# Fitting a nanobody to the helices and strands of Mb1300c

A binder for this site on Mb1300c, a protein from Mycobacterium bovis, faced a mixed chemical problem. Leucine, methionine and tryptophan side chains offered nonpolar surface to bury, but they lay among charged residues and backbone groups that are costly to strip of water.

Target sequence: ADVYGAIAYSGNGSWGRSWDYPTRAAAEATAVKSCGYSDCKVLTSFTACGAVAANDRAYQGGVGPTLAAAMKDALTKLGGGYIDTWACN

Starting nanobody: QVQLQESGGGLVQAGGSLRLSCAASGSDFRLYVMGWYRQAPGKEREFVAAIDSAGTTIYRDSVKGRFTISRDNAKNTVYLQMNSLKPEDTAVYYCAALLEYSGAGATYWGQGTQVTVSS

Computed backbone of the complex, before any changes:
């Protein structure tokens, strides 16, 4: 079953997303390719939902079984901020 | 595409209460995680509260216990009841909608409503 997705970010704020991929590796590779910069790295890799929280200094990924749960995870890890991007399978 | 319109902002004394409303149109309200964010002058926009289609809520720690988010799917409206207001709650408050289903989507924002809490 197709149950993987990912979100990757560059330090410059650009990002890529993937969802509904058959493997974690394919989801992560697609997100990095879509992000499009040499410093792109995966911030969240998920089987249901992923989200990235941001503030003016940093980005933090989160995961959860619902979008709201992934948002809470990302915001908690960052210590605040706002939700910049998200995706769900 | 959903359109959002906030209302209910204003000037209030510290310790007072306000209720914000956000009316949604142009899309099926039930598909969205609805939320409130705020931005004070010179500061980054920050998350306040969100509520999903099942009614599950999340809150920024500094407002937990003072603010309550709720939704009325029949009226396509989300509410933020703000009690025990403090001067640091002063900000423009924005309603936001995030599509909850499979795939990815844009965040939709309202125009904002000003809340000013005087000491």
């Amino acid at each position: 079953a197709d149950v993987y997705g990912a979100i990757a970010y560059s330090g410059n704020g650009s990002w890529g997303r993937s969802w509904d991929y058959p493997t974690r590796a394919a989801a992560e590779a697609t997100a990095v390719k879509s992000c499009g910069y040499s410093d792109c790295k995966v911030l969240t890799s998920f089987t249901a939902c992923g989200a990235v929280a941001a503030n003016d200094r940093a980005y933090q990924g989160g995961v959860g079984p619902t979008l709201a749960a992934a948002m809470k995870d990302a915001l908690t890890k960052l210590g605040g901020g706002y939700i910049d991007t998200w995706a769900c399978n | 595409q959903v359109q959002l319109q906030e209302s209910g902002g204003g000037l209030v004394q510290a310790g007072g209460s306000l209720r914000l409303s956000c009316a949604a149109s142009g899309s099926d309200f039930r598909l969205y995680v609805m939320g409130w964010y705020r931005q004070a002058p010179g500061k980054e926009r920050e998350f306040v509260a969100a509520i999903d289609s099942a009614g599950t809520t999340i809150y920024r720690d500094s407002v937990k216990g003072r603010f309550t988010i709720s939704r009325d799917n029949a009226k396509n409206t989300v509410y933020l009841q703000m009690n025990s207001l403090k001067p640091e709650d002063t900000a423009v408050y924005y309603c936001a909608a995030l599509l909850e289903y499979s795939g990815a989507g844009a965040t939709y924002w309202g125009q904002g409503t000003q809340v000013t809490v005087s000491s």

All structures and changes in binding described here were computed, and none was checked by experiment. Residues are numbered sequentially along each chain, without an antibody numbering scheme.

In the starting model, binder Val33, Asp52 and Ile58 rested on the target's helical surface, while framework residues Tyr37 and Phe47 met target Tyr82 and Leu75. The third binding loop, CDR3, reached from the helix to the strands. All the mutations lay in this loop.

## Trial 1: Gly103Ser

Binder Gly103 shared a backbone hydrogen bond with target Cys88. Replacing it with serine left predicted binding about the same, and the starting design was retained. Serine kept the bond, added another to Cys88 and met target Trp19, but lost packing on target Ala68 and Met71 may have offset these additions.

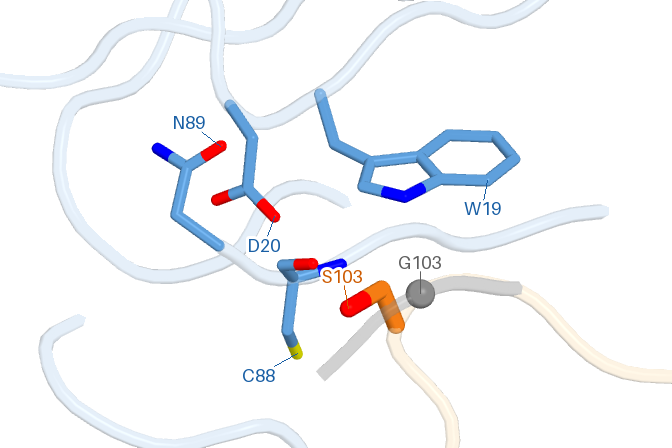
Gly103Ser, with the old side chain in gray, the new one in orange, and target Trp19, Asp20, Cys88 and Asn89 in blue. The close-ups each come from a single predicted structure, whose polar contacts are dashed; the text follows the consensus of the predictions, so the two can differ.

## Trial 2: Tyr101Val, Ser102Gln and Gly105Ile

The original binder residues only grazed the target, around Arg17, Trp86 and Cys88. Changing all three caused a large predicted loss, and the set was discarded. No reliable binding arrangement emerged, so contacts could not explain the result.

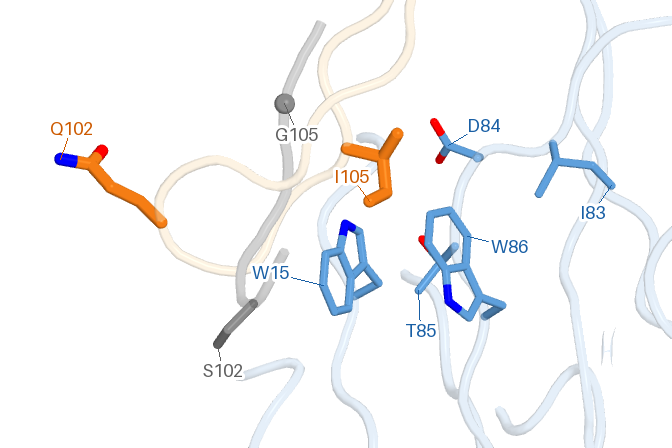
Gly105Ile and Ser102Gln near target Trp15, Ile83 and Trp86, with the old binder superimposed on the new pose.

## Trial 3: Leu99Arg

Binder Leu99 lay against target Trp86. With arginine there, the modelled interface improved slightly, giving a new best design so far. The same contact persisted. Arginine's hydrocarbon stem can cover a ring while its charged tip stays in water, which may have suited this position.

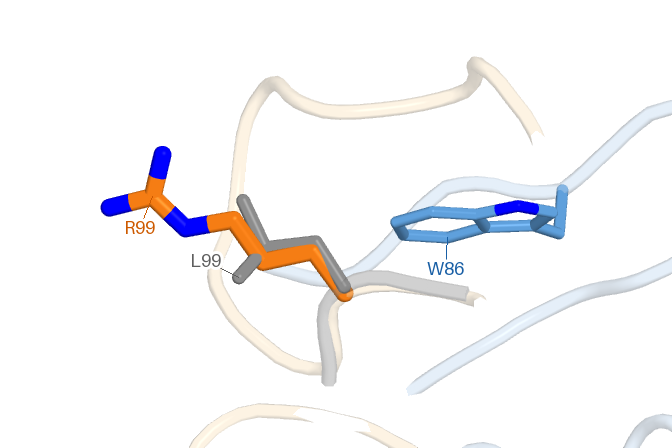
Leu99Arg beside target Trp86.

## Trial 4: Gly103Ser

In the Arg99 design, binder Gly103 only brushed target Trp19 and Cys88. Serine was predicted to be slightly harmful and was not kept. It formed hydrogen bonds to both residues, but binder Leu98 withdrew from target Met71 and Ile83, suggesting that the local bonds came at the expense of nonpolar packing.

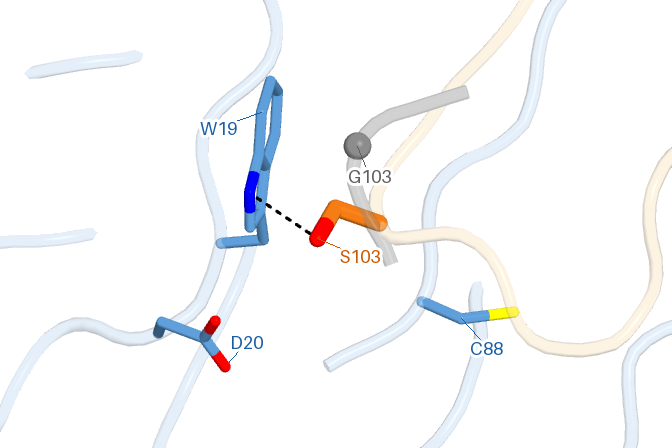
Gly103Ser with target Trp19, Asp20 and Cys88.

## Trial 5: Gly103Val, Ala104Leu and Gly105Val

These small binder residues skimmed target Arg17, Trp19, Trp86 and Cys88. When they were enlarged, the modelled interface deteriorated sharply, and the variant was dropped. The binder could not be placed with confidence. Crowding or lost backbone freedom was plausible, although no single mutation could be blamed.

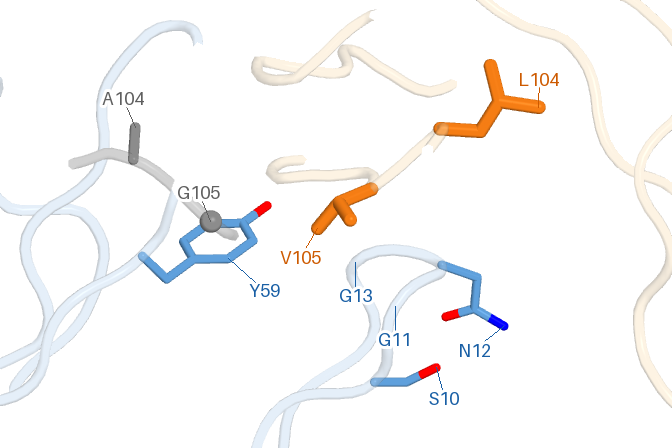
Gly105Val and Ala104Leu near target Ser10, Asn12 and Tyr59, with the old binder overlaid on the new pose.

## Trial 6: Ser102Pro

Binder Ser102 formed a hydrogen bond with target Asp20 and touched Asn89. Proline was predicted to be harmless but offered no advantage, so serine stayed. Both contacts disappeared, perhaps balanced by new ones from binder Tyr101 to target Pro65 and Cys88.

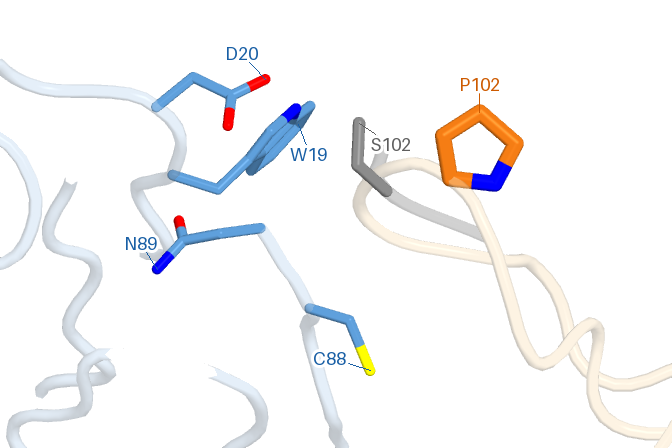
Ser102Pro with target Trp19, Asp20, Cys88 and Asn89.

## Trial 7: Arg99Ile

Binder Arg99 rested on target Trp86. Isoleucine was predicted to impair binding and was rejected. It scarcely reached the ring, and neighbouring binder Leu98 lost contact with target Ile83. Branching at the beta carbon, next to the backbone, may have made it a poor fit.

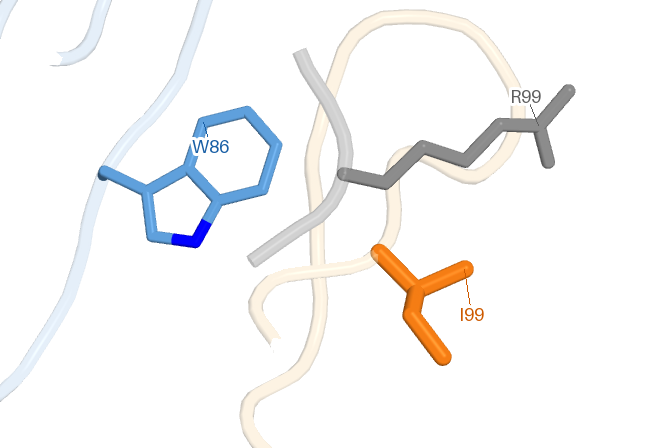
Arg99Ile beside target Trp86.

## Trial 8: Tyr101Ser

Binder Tyr101 made only glancing contact with target Trp86 and Cys88. Serine brought neither a predicted gain nor a loss and was not adopted. It touched the same residues just as lightly, suggesting that the aromatic ring contributed little at this stage.

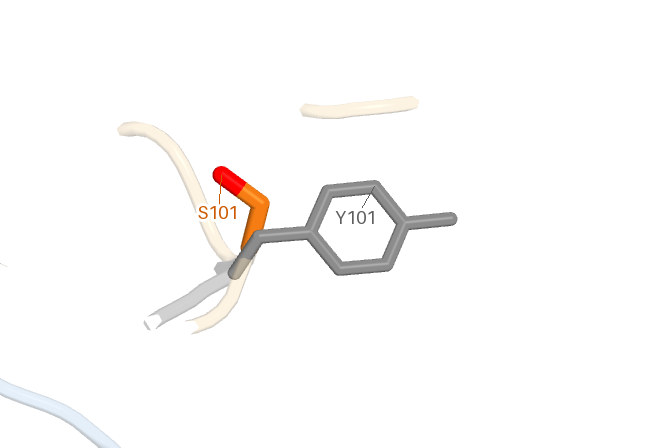
Tyr101Ser, with no target residue near enough to be drawn.

## Trial 9: Leu98Phe

Binder Leu98 nestled among target Leu67, Met71, Ile83 and Trp86, bridging helix and strand. A large predicted loss followed the change to phenylalanine, so leucine remained. The model gave no dependable pose, but a rigid ring was possibly too bulky for this nonpolar patch.

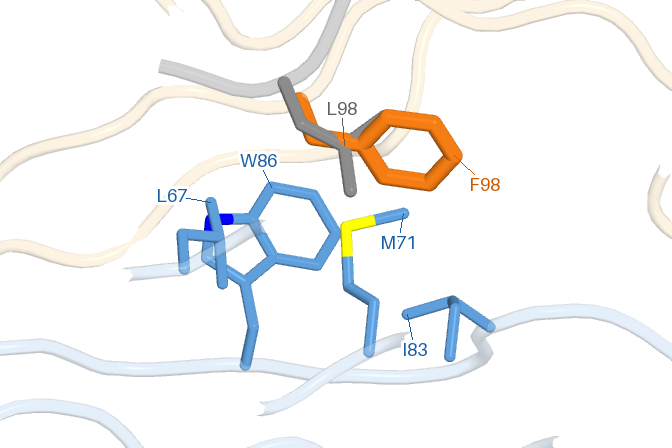
Leu98Phe among target Leu67, Met71, Ile83 and Trp86.

## Trial 10: Gly103Ser, Ala104Gly and Thr107Ser

Binder Gly103 lay loosely by target Trp19 and Cys88, Ala104 by target Arg17 and Trp86, and Thr107 by that same Trp86. The combination was predicted to be harmful and was set aside. The new residues engaged target Cys88, Arg17 and Trp86, respectively. However, binder Leu98 lost its packing against target Leu67 and Ile83, which may have mattered more.

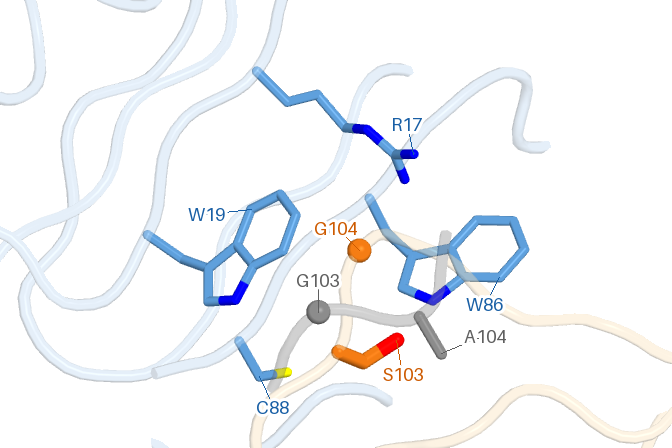
Gly103Ser and Ala104Gly with target Arg17, Trp19, Trp86 and Cys88.

## Trial 11: Ser102Asn

Asparagine replaced binder Ser102, the partner of target Asp20 and Asn89. Predicted binding hardly changed, and the best design so far stood. Asparagine gave up both contacts, as proline had, implying that they were dispensable. Exposed hydrogen bonds often add little because water can replace them.

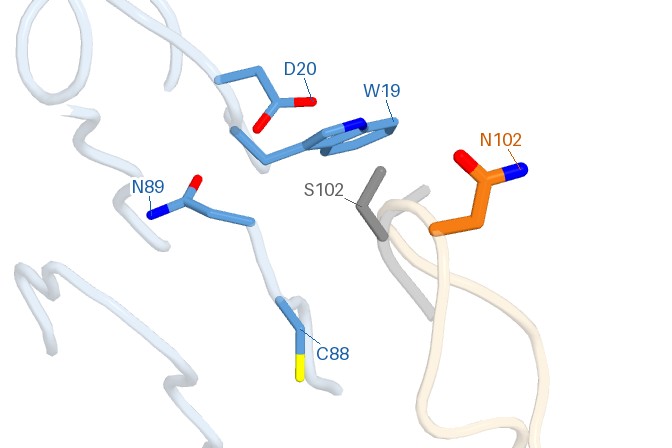
Ser102Asn near target Trp19, Asp20, Cys88 and Asn89.

## Trial 12: Arg99Val

Valine took the place of binder Arg99, which leaned on target Trp86. The modelled interface deteriorated, and arginine was retained. Like isoleucine, valine made little contact with the ring, and binder Leu98 again left target Ile83. This strengthened the inference that beta branching fitted poorly here.

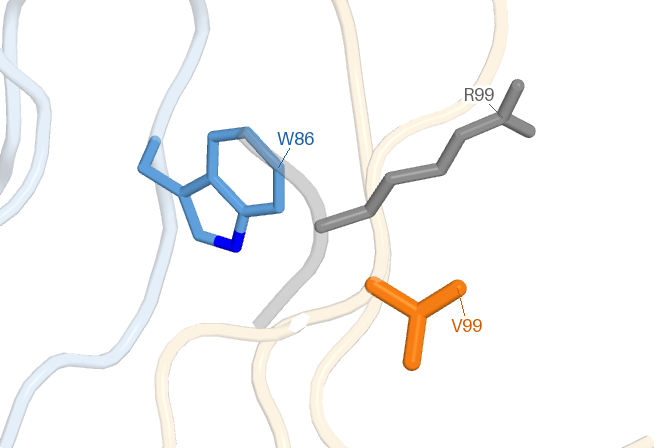
Arg99Val beside target Trp86.

## Trial 13: Ser102Pro, Ala104Gly and Thr107Ser

Binder Ser102 contacted target Asp20 and Asn89, whereas binder Ala104 and Thr107 only skirted the region around target Trp86. Together the mutations produced a predicted gain, and all were carried forward. Binder Gly104 lay lightly along the strands, Pro102 grazed target Cys88, and Ser107 had no lasting partner. Binder Glu100 gained a hydrogen bond to the backbone of target Leu67, which binder Leu98 no longer touched.

Proline restricts a backbone and glycine frees it, so the loop may have settled differently. No mutation earned individual credit: proline alone had been neutral, and the other two had accompanied Gly103Ser in a predicted loss.

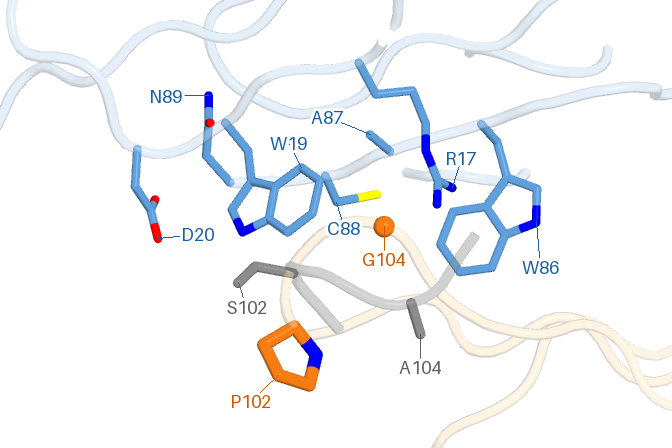
Ala104Gly and Ser102Pro near target Arg17, Trp19, Trp86 and Cys88.

## Trial 14: Gly105Asp

Binder Gly105 sat at the fringe of target Arg17 and Trp86. Aspartate was predicted to impair binding and was not kept. It formed a salt bridge with Arg17, but the bond from binder Glu100 to target Leu67 vanished and framework contacts rearranged. The charge pair apparently failed to repay the cost of replacing glycine.

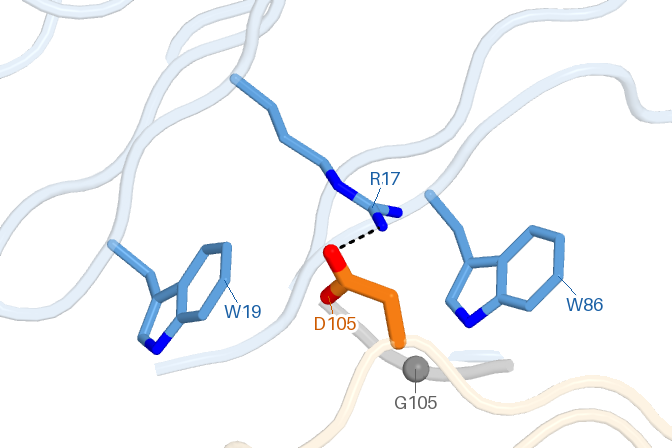
Gly105Asp with target Arg17, Trp19 and Trp86.

## Trial 15: Arg99Gly, Gly103Ser and Ala106Arg

Binder Arg99 and Ala106 now touched target Trp86 only faintly, while binder Gly103 bonded to the backbone of target Cys88. The result was a predicted loss, and the variant was discarded. Binder Arg106 formed a salt bridge with target Asp84 and reached Trp15, but the pose shifted and the Cys88 bond broke. That displacement may have outweighed the new contacts.

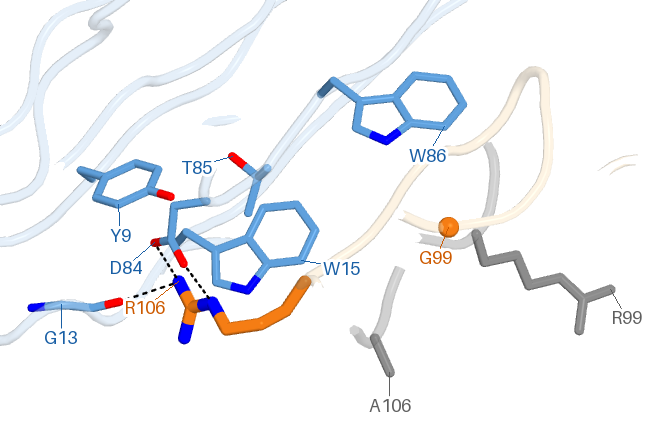
Ala106Arg and Arg99Gly near target Trp15, Asp84 and Trp86, with the old binder superimposed on the new pose.

## Trial 16: Ala106Glu

Binder Ala106 had only marginal contact with target Trp86. Glutamate was predicted to be helpful and entered the best design so far. It touched the target no more than alanine had, so its effect was probably indirect. Binder Gly104 gained a hydrogen bond to target Arg17, binder Gly105 paired with the backbone of target Trp86, and binder Tyr101 settled against target Cys49.

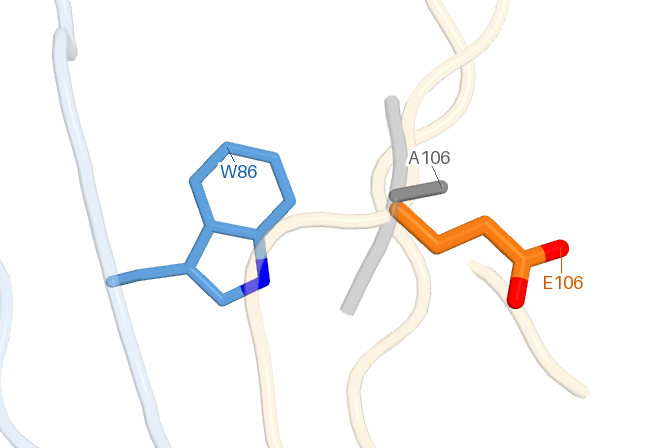
Ala106Glu beside target Trp86.

## Trial 17: Arg99Met

Binder Arg99 now bonded to target Trp86 through its own backbone. With methionine, predicted binding was essentially unchanged, so arginine stayed. The bond survived, although some neighbouring contacts lapsed. A long, flexible side chain therefore seemed more important here than positive charge.

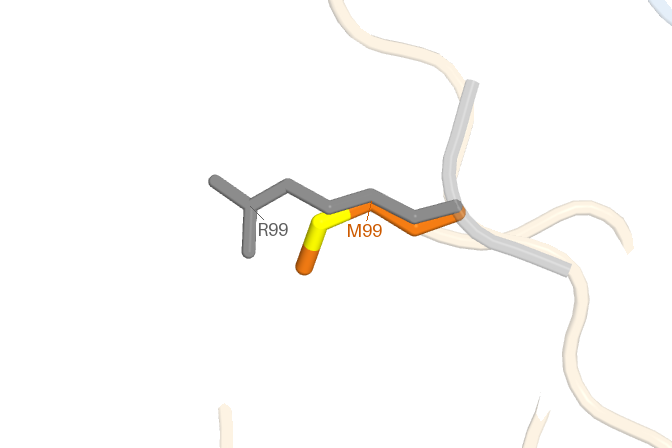
Arg99Met, with no target residue close enough to appear.

## Trial 18: Leu98Phe, Arg99Ala and Ser107Gln

All three original binder residues contacted target Trp86, and Leu98 also met target Met71. The modelled interface deteriorated, and the mutations were rejected. Those contacts persisted, and binder Phe98 and Gln107 both reached target Ile83, but binder Glu100 and Tyr101 lost their holds on the target. The larger ring may have disturbed the loop, although its effect was not isolated here.

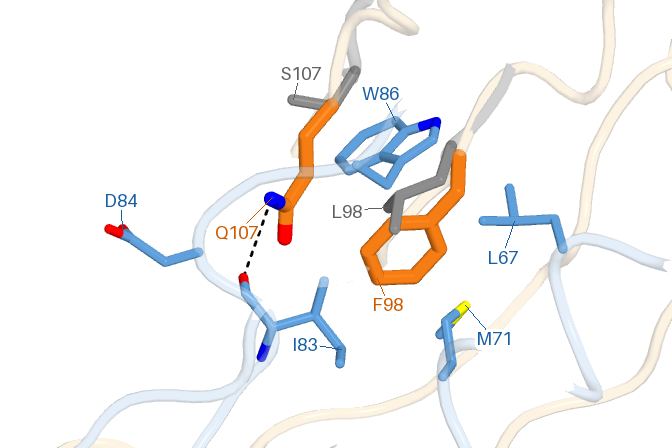
Leu98Phe and Ser107Gln with target Leu67, Met71, Ile83, Asp84 and Trp86.

## What the target wants from a binder

The best design overall came from trial 16 and carried Leu99Arg, Ser102Pro, Ala104Gly, Ala106Glu and Thr107Ser. It showed a large predicted gain over the start, with an interface modelled at moderate confidence.

Final sequence: QVQLQESGGGLVQAGGSLRLSCAASGSDFRLYVMGWYRQAPGKEREFVAAIDSAGTTIYRDSVKGRFTISRDNAKNTVYLQMNSLKPEDTAVYYCAALREYPGGGESYWGQGTQVTVSS

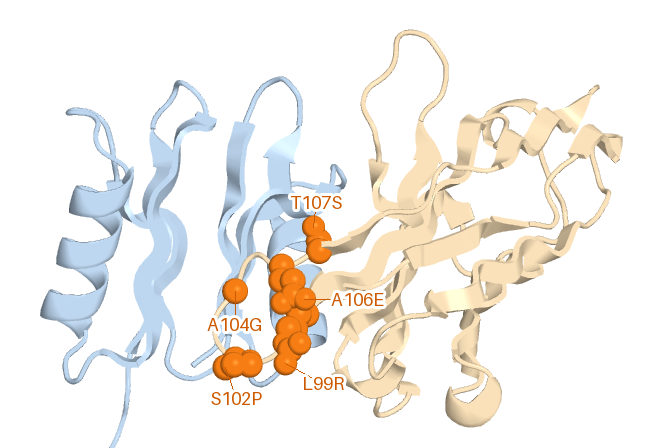
The final complex, with the target in pale blue, the binder in pale orange, and side chains that differ from the start as orange spheres.

The predictions favored nonpolar cover for the target's helical surface, including Leu67, Met71 and Leu75, supplied by binder Val33, Phe47, Ile58 and Leu98. Binder Tyr37 added aromatic packing against target Tyr82. Of these binder positions only 98, which also reached target Trp86, was varied, and leucine was preferred to phenylalanine.

Along the strands, the predictions favored close backbone contact, with binder glycines 103, 104 and 105 bonding to target Cys88, Arg17 and Trp86. Binder position 99 suited flexible arginine or methionine, and 106 suited glutamate. Position 102 was tolerant, and the benefit of Pro102, Gly104 and Ser107 appeared only as a set.

The models argued against beta branching at binder position 99, an aromatic ring at 98, and larger side chains at 103 to 105. Even a new salt bridge or hydrogen bond could accompany a predicted loss, so each added contact had to be weighed against what the rest of the interface gave up.